Side-chain swaps in a minibinder against a methionine sulfoxide reductase

The target was peptide-methionine (S)-S-oxide reductase from Lewinellaceae.

Target sequence: MLGSGCFWGREYHLRQLPGVIATQAGFAGGHLTDPTYLQVCEKDTGHAEVVAVTYDTRLLPTRALLTEFFTLHNFEFNRGRGRGQYRSAVFSLEEDEQLATARKMLETLRDYGFQPTTDVERLPAFYRAEARHQQYCSARGLTPKRRDDDRIRALFAPRKS

Starting binder: SREAERLFERYLRLARRLIRTGRYLLRNPGRYSPDDLFEALEEIRDSIAYILEVTGGAVLDELTPEEREIIAAAERRLEEAERAAQ

Folding the sequences together gives this model.
């Protein structure tokens, strides 16, 4: 589950990656069970907007997915505090390779002088947003602007062993 | 219904908050990188469009002329940024 701001545009861009099988826009990291979009917007629920990504690791390694994630948003700027709905986050329902890889990449980012705000946690639940929020941009013919931070691509590019 | 009226008022309050944020962004463009400003305005534009969709456009009728102008100004800023990127 990847939090990086508004999940409408983020779902659109993540679905473009070869190897992504499915996405679900939703909420995670807060206290309110089964929240509505309006509740998350109007209250301090602690939920982030996130995209749950199902992907084929043979086609799209976790490191490559997370490289794309970090290139797509300003992970140094938290528009809310650590509980803001638009915060940078890597969440999983299990302590897994995705969380481990994210932690290593954050260490590398810090070593190169970045100041990431990204939360990395195992969480008990993911709440799928209402059907009208799924693939929101595609359903409405919207093309969200794509950020592409070349510094991030260069930092995590495959290296000669 | 009364529940529908209460829900409408919640959406109206949210739209006004988004407009206040949009006003701040438009008045303070130098405090943000161009990409950060664009993303923030894009999110506001899209959230307002969502609110208009779920309320059948009724929220727009309740906004002041100044509030409607902030929406229009945000849209023009986004269009200018997209044109400049071509």

All structures and effects described here came from a prediction model, and real binding may differ.

Round 1 combined p.Tyr11Lys, p.Asp36Asn, p.Glu43Gln and p.Tyr50Trp. On the target, the old tyrosine at 11 touched Leu38, the aspartate engaged Asn74 and Arg147, the glutamate engaged Cys6 and Arg79, and the tyrosine at 50 lay against Trp8, Tyr37, Arg132, His133 and Tyr136. Binding was predicted to weaken sharply, so the starting design remained the reference, the best so far. The variant could not be placed reliably. Neutralizing two salt-bridging acids or crowding position 50 could have been responsible.

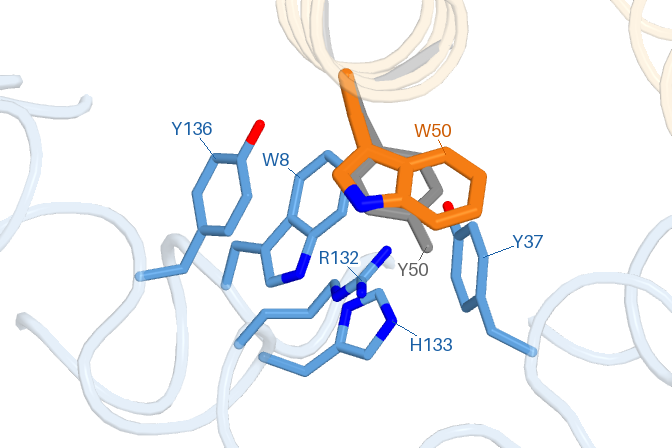
The p.Tyr50Trp swap laid onto the earlier pose near target Trp8, Tyr37, Arg132, His133 and Tyr136, with the old side chain gray, the new one orange and target residues blue. Each close-up shows one of several predicted models, with close polar atoms joined by dashes; the description keeps to bonds found in a majority of the models.

Round 2 tried p.Val54Ile, where the valine rested against target Arg132. Predicted binding was essentially unchanged, and valine stayed. Isoleucine made the same contact, so its extra carbon apparently added little.

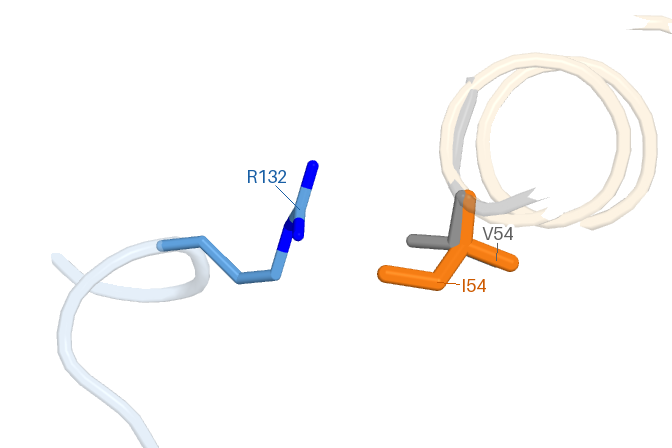
The p.Val54Ile swap beside target Arg132.

In round 3, p.Glu39Tyr replaced a glutamate salt-bridged to target Arg147. This was predicted to weaken binding severely and was dropped. No dependable pose emerged, suggesting that the negative charge mattered here or that the ring did not fit.

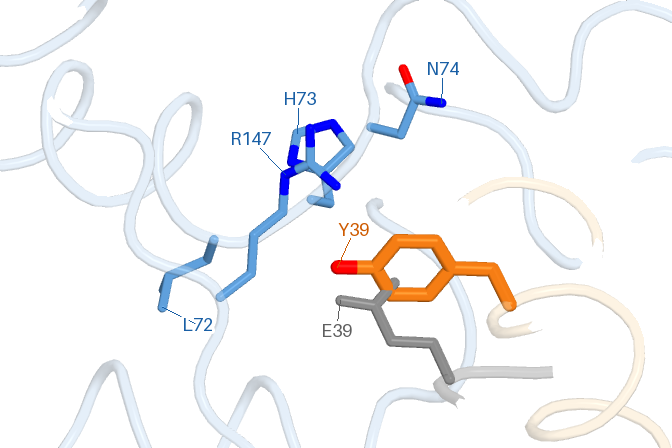
The p.Glu39Tyr swap near target Leu72, His73, Asn74 and Arg147.

Round 4 made p.Asp46Met on the binder's second helix, where the aspartate lay against target Trp8. The model predicted stronger binding, and this became the reference. Methionine kept that contact, and a flexible, nonpolar chain probably suited the indole ring better than a carboxylate, which is costly to strip of water. The gain came despite binder Asp35 losing a salt bridge and binder Glu43 a hydrogen bond.

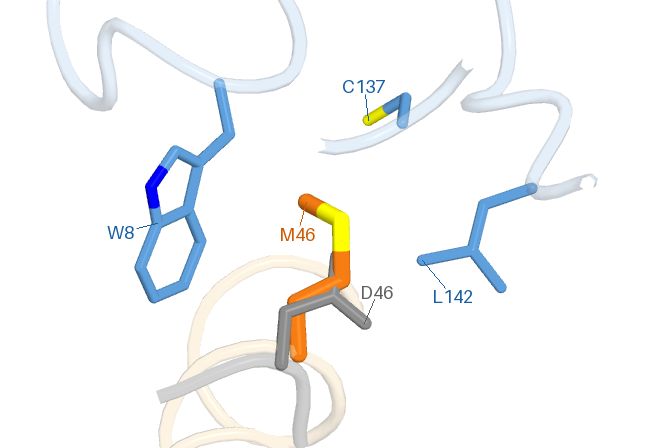
The p.Asp46Met swap with target Trp8, Cys137 and Leu142.

Round 5 brought together p.Asp36Trp, p.Ala40Asp, p.Glu42Gln and p.Ser47Phe. The old aspartate engaged target Asn74 and Arg147, the glutamate met target Pro144 and the Lys145 backbone, and the alanine and serine hardly reached the target. The set was predicted to weaken binding and was discarded. Binder Asp40 gained a salt bridge to target Arg79 and binder Phe47 reached target Trp8, but positions 36 and 39 both lost their bridges to target Arg147. Those losses may have outweighed the additions.

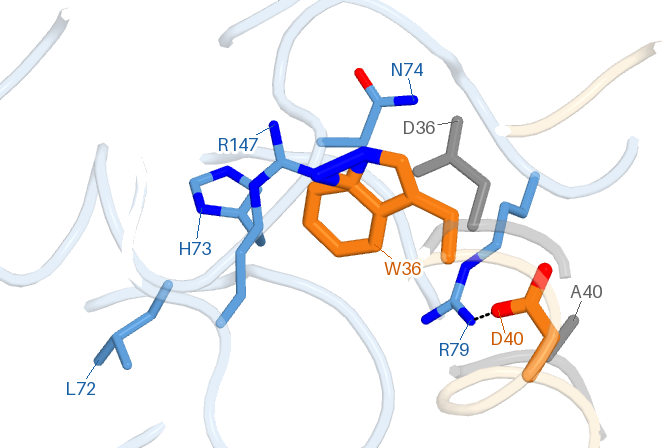
The p.Asp36Trp and p.Ala40Asp swaps among target Leu72, His73, Asn74, Arg79 and Arg147.

Round 6 tested p.Leu7Ile in the first helix, where the leucine grazed target Leu38. Little changed in predicted binding, and the reference stood. Isoleucine made no lasting contact, consistent with a peripheral position.

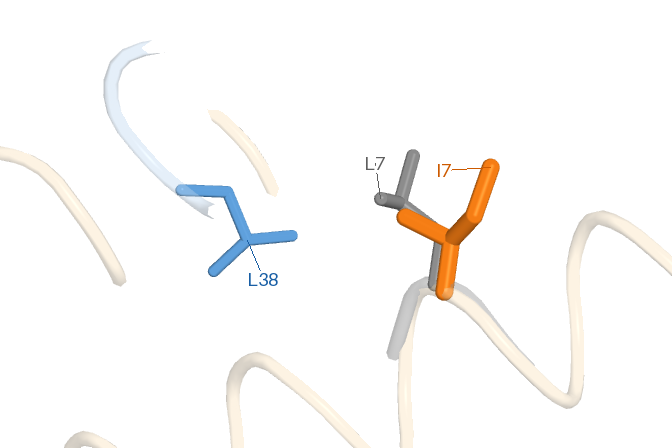
The p.Leu7Ile swap near target Leu38.

Round 7 introduced p.Phe38Ile, replacing a ring that leaned on target Lys145. Binding was predicted to stay about level, so phenylalanine remained. Isoleucine scarcely reached the lysine, which suggested that this contact contributed little.

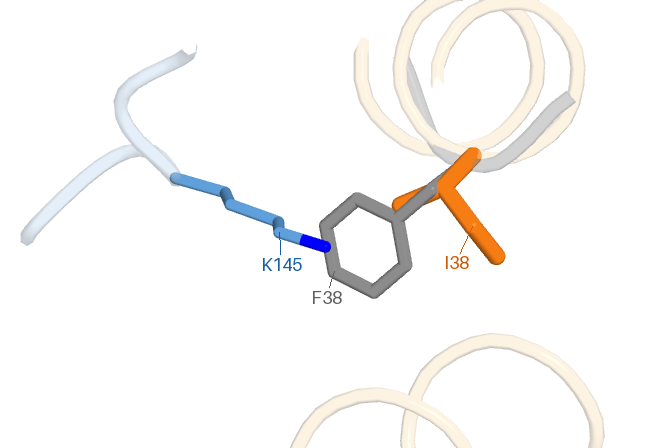
The p.Phe38Ile swap beside target Lys145.

In round 8, p.Tyr32Trp changed a loop residue that rested on target Phe77. The prediction showed no real difference, and the swap was not kept. Tryptophan met the same partner, and either aromatic ring seemed adequate.

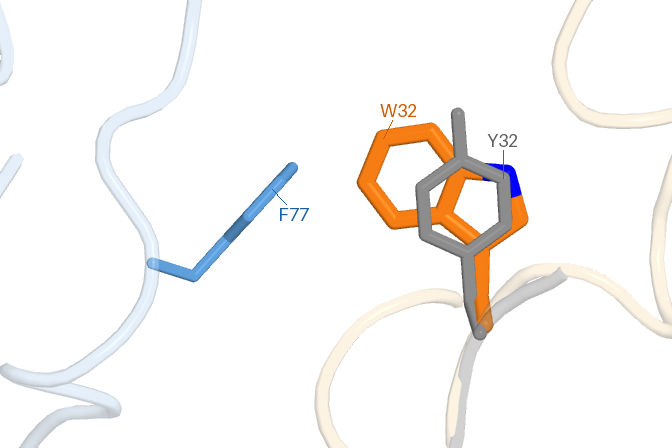
The p.Tyr32Trp swap beside target Phe77.

Round 9 tried p.Asp35Tyr, at an aspartate that now only brushed target Arg147. Weaker binding was predicted, and aspartate stayed. Tyrosine hydrogen-bonded to the backbone of target Arg146, Arg147 and Asp148, but binder Glu42 lost its hold on target Pro144 and Lys145. Removing an acid beside this basic loop may have cost more than the new bonds returned.

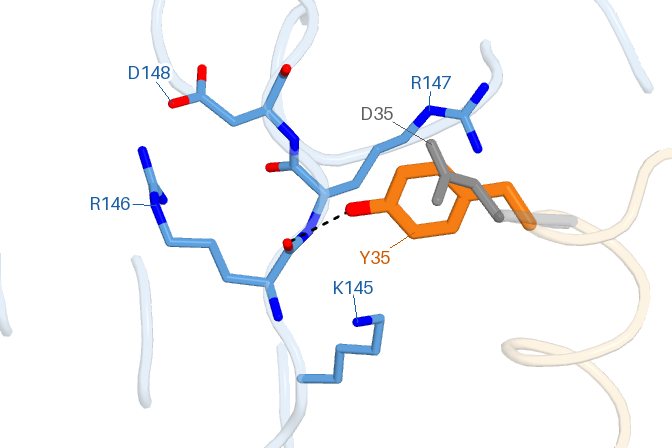
The p.Asp35Tyr swap with target Lys145, Arg146, Arg147 and Asp148.

Round 10 made p.Ser47Val, where the serine lay just within reach of target Trp8 and Tyr37. It was predicted to strengthen binding and was carried forward. Valine settled against target Trp8, probably extending the nonpolar patch begun by binder Met46. Other contacts shifted too: binder Arg17 engaged target Glu42, while binder Glu42 let go of target Pro144 and Lys145.

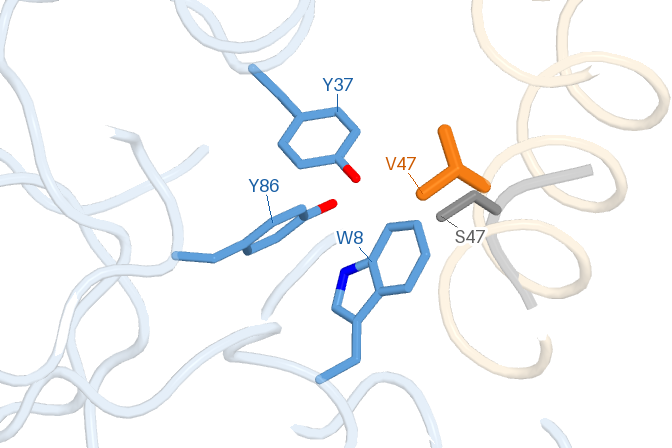
The p.Ser47Val swap with target Trp8, Tyr37 and Tyr86.

Round 11 grouped p.Phe38Leu, p.Met46Asp, p.Val47Gln and p.Ala73Glu. The phenylalanine touched target Lys145, the methionine and valine both touched target Trp8, and the alanine had no regular partner. Together they were predicted to weaken binding, leaving the reference in place. Binder Leu38 lost contact, and binder Gln47 traded its packing for hydrogen bonds to target Tyr37 and Tyr86. Returning polar groups to the tryptophan's surroundings was the likeliest cause, given rounds 4 and 10.

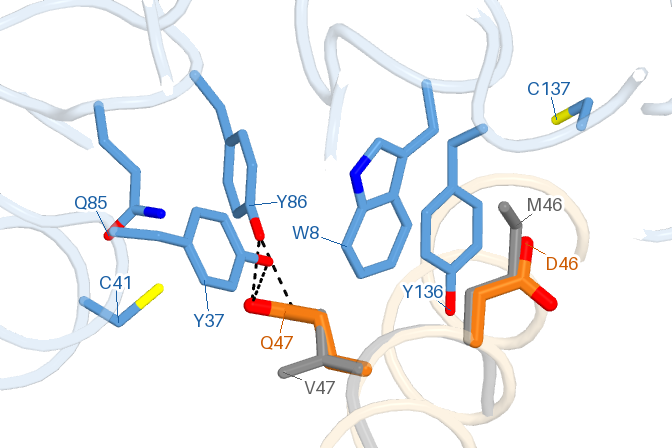
The p.Val47Gln and p.Met46Asp swaps near target Trp8, Tyr37, Cys41, Tyr86 and Tyr136.

Round 12 tested p.Met46Arg, again replacing the methionine on target Trp8. Predicted binding weakened, so methionine was retained. Arginine touched both Cys6 and Trp8 of the target, but binder Val47 came away from the tryptophan. Charge of either sign seemed to suit this spot less well than methionine.

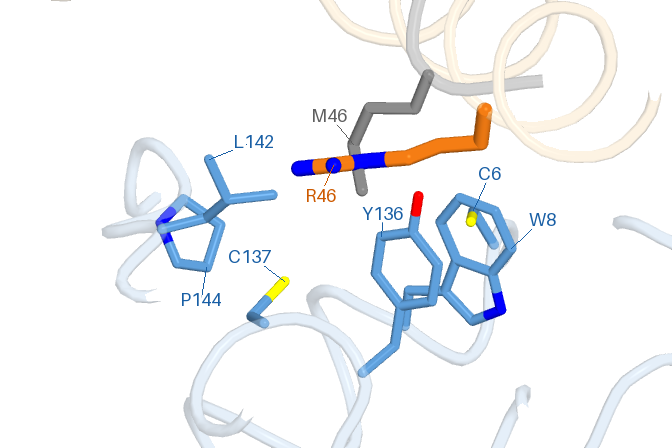
The p.Met46Arg swap with target Cys6, Trp8, Tyr136, Cys137, Leu142 and Pro144.

In round 13, p.Phe38Tyr added a hydroxyl to the ring beside target Lys145. The effect on predicted binding was negligible, and the reference held. Tyrosine packed as phenylalanine had, with no new hydrogen bond.

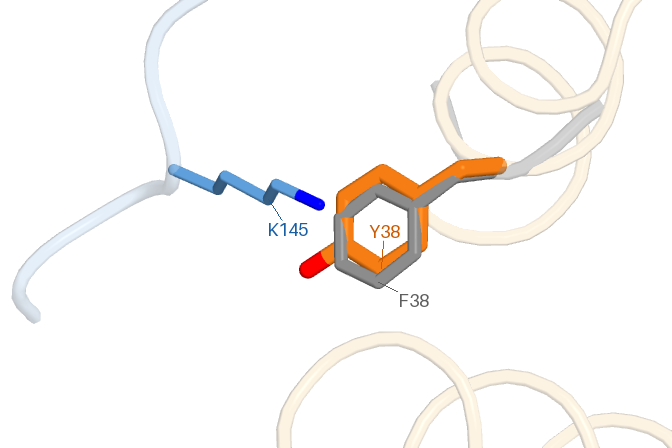
The p.Phe38Tyr swap beside target Lys145.

Round 14 combined p.Gly22Ala, p.Ala40Gln, p.Tyr50Phe and p.Arg77Tyr. The glycine and arginine had no persistent target contacts, the alanine skimmed target Arg79, and the tyrosine sat among target Trp8, Tyr37, Arg132, His133 and Tyr136. The combination was predicted to strengthen binding, and all four swaps entered the reference. Binder Gln40 reached target Phe77, binder Phe50 kept the tyrosine's packing partners, and positions 22 and 77 stayed off the interface. Added packing, a less polar ring or alanine's helix preference might each have helped, but none was tested alone.

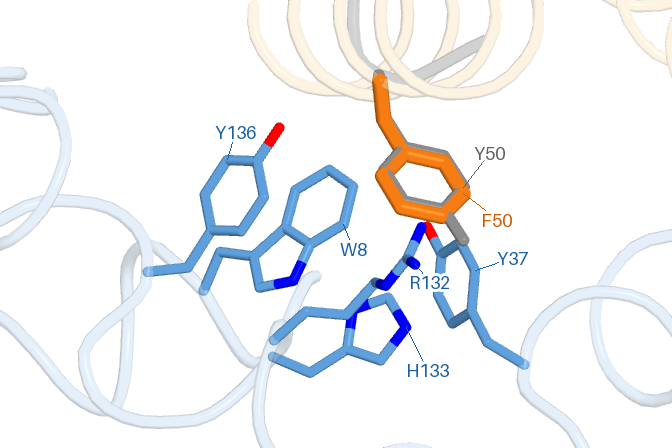
The p.Tyr50Phe swap among target Trp8, Tyr37, Arg132, His133 and Tyr136.

Round 15 applied p.Leu14Thr, p.Phe38Leu, p.Gln40His and p.Met46Leu, whose old side chains touched target Cys41, Lys145, Phe77 and Trp8, respectively. A large loss of binding was predicted, and the set was abandoned. Binder Thr14 and Leu38 made only glancing contact, although binder His40 hydrogen-bonded to target Arg79 and binder Leu46 still met target Trp8. Thinner packing at position 14 or a poorer fit of branched leucine at 46 was plausible, but the contacts did not explain so large a drop.

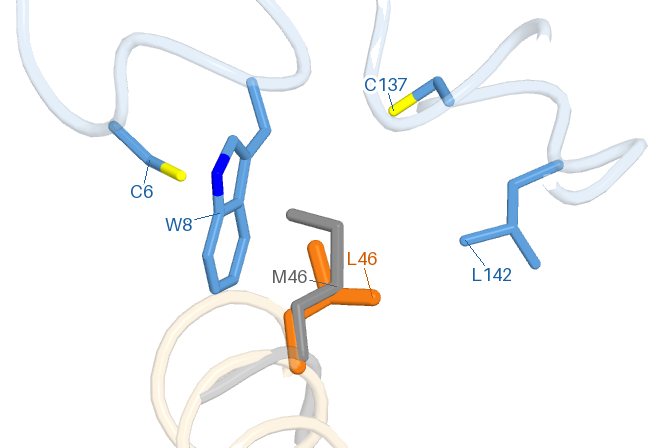
The p.Met46Leu swap with target Cys6, Trp8, Cys137 and Leu142.

Round 16 tried p.Phe50Val, replacing the ring nestled among target Trp8, Tyr37, Arg132, His133 and Tyr136. This was predicted to weaken binding, and phenylalanine stayed. Valine no longer reached target Arg132 or Tyr136 and was probably too small to fill the site.

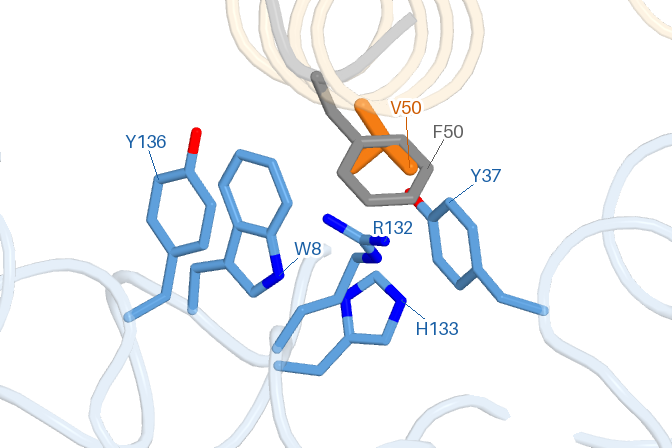
The p.Phe50Val swap among target Trp8, Tyr37, Arg132, His133 and Tyr136.

The best design was the one from round 14, carrying p.Gly22Ala, p.Ala40Gln, p.Asp46Met, p.Ser47Val, p.Tyr50Phe and p.Arg77Tyr. It had a confidently modelled interface and was predicted to bind far more strongly than the start.

Final binder: SREAERLFERYLRLARRLIRTARYLLRNPGRYSPDDLFEQLEEIRMVIAFILEVTGGAVLDELTPEEREIIAAAERYLEEAERAAQ

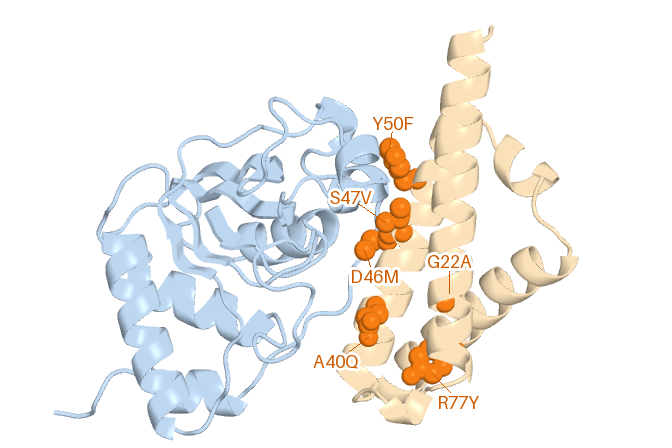
The whole final complex, with the target pale blue, the binder pale orange and side chains that differ from the start as orange spheres.

Overall, the predictions favored a binder whose second helix covered target Trp8 with nonpolar side chains: methionine at 46, valine at 47 and a phenyl ring at 50 that also reached target Tyr136. Around that patch they favored keeping acids, with binder Asp35, Asp36 and Glu39 facing target Lys145 and Arg147, and binder Glu43 facing target Arg79. Binder Tyr32 and Gln40 covered target Phe77, while binder Tyr11 and Leu14 met target Leu38 and Cys41. Positions 7, 32, 38 and 54 tolerated conservative single swaps without benefit. The changes to avoid, by these predictions, were a charge at 46, a small side chain at 50, and aromatic rings in place of the acids near target Arg147.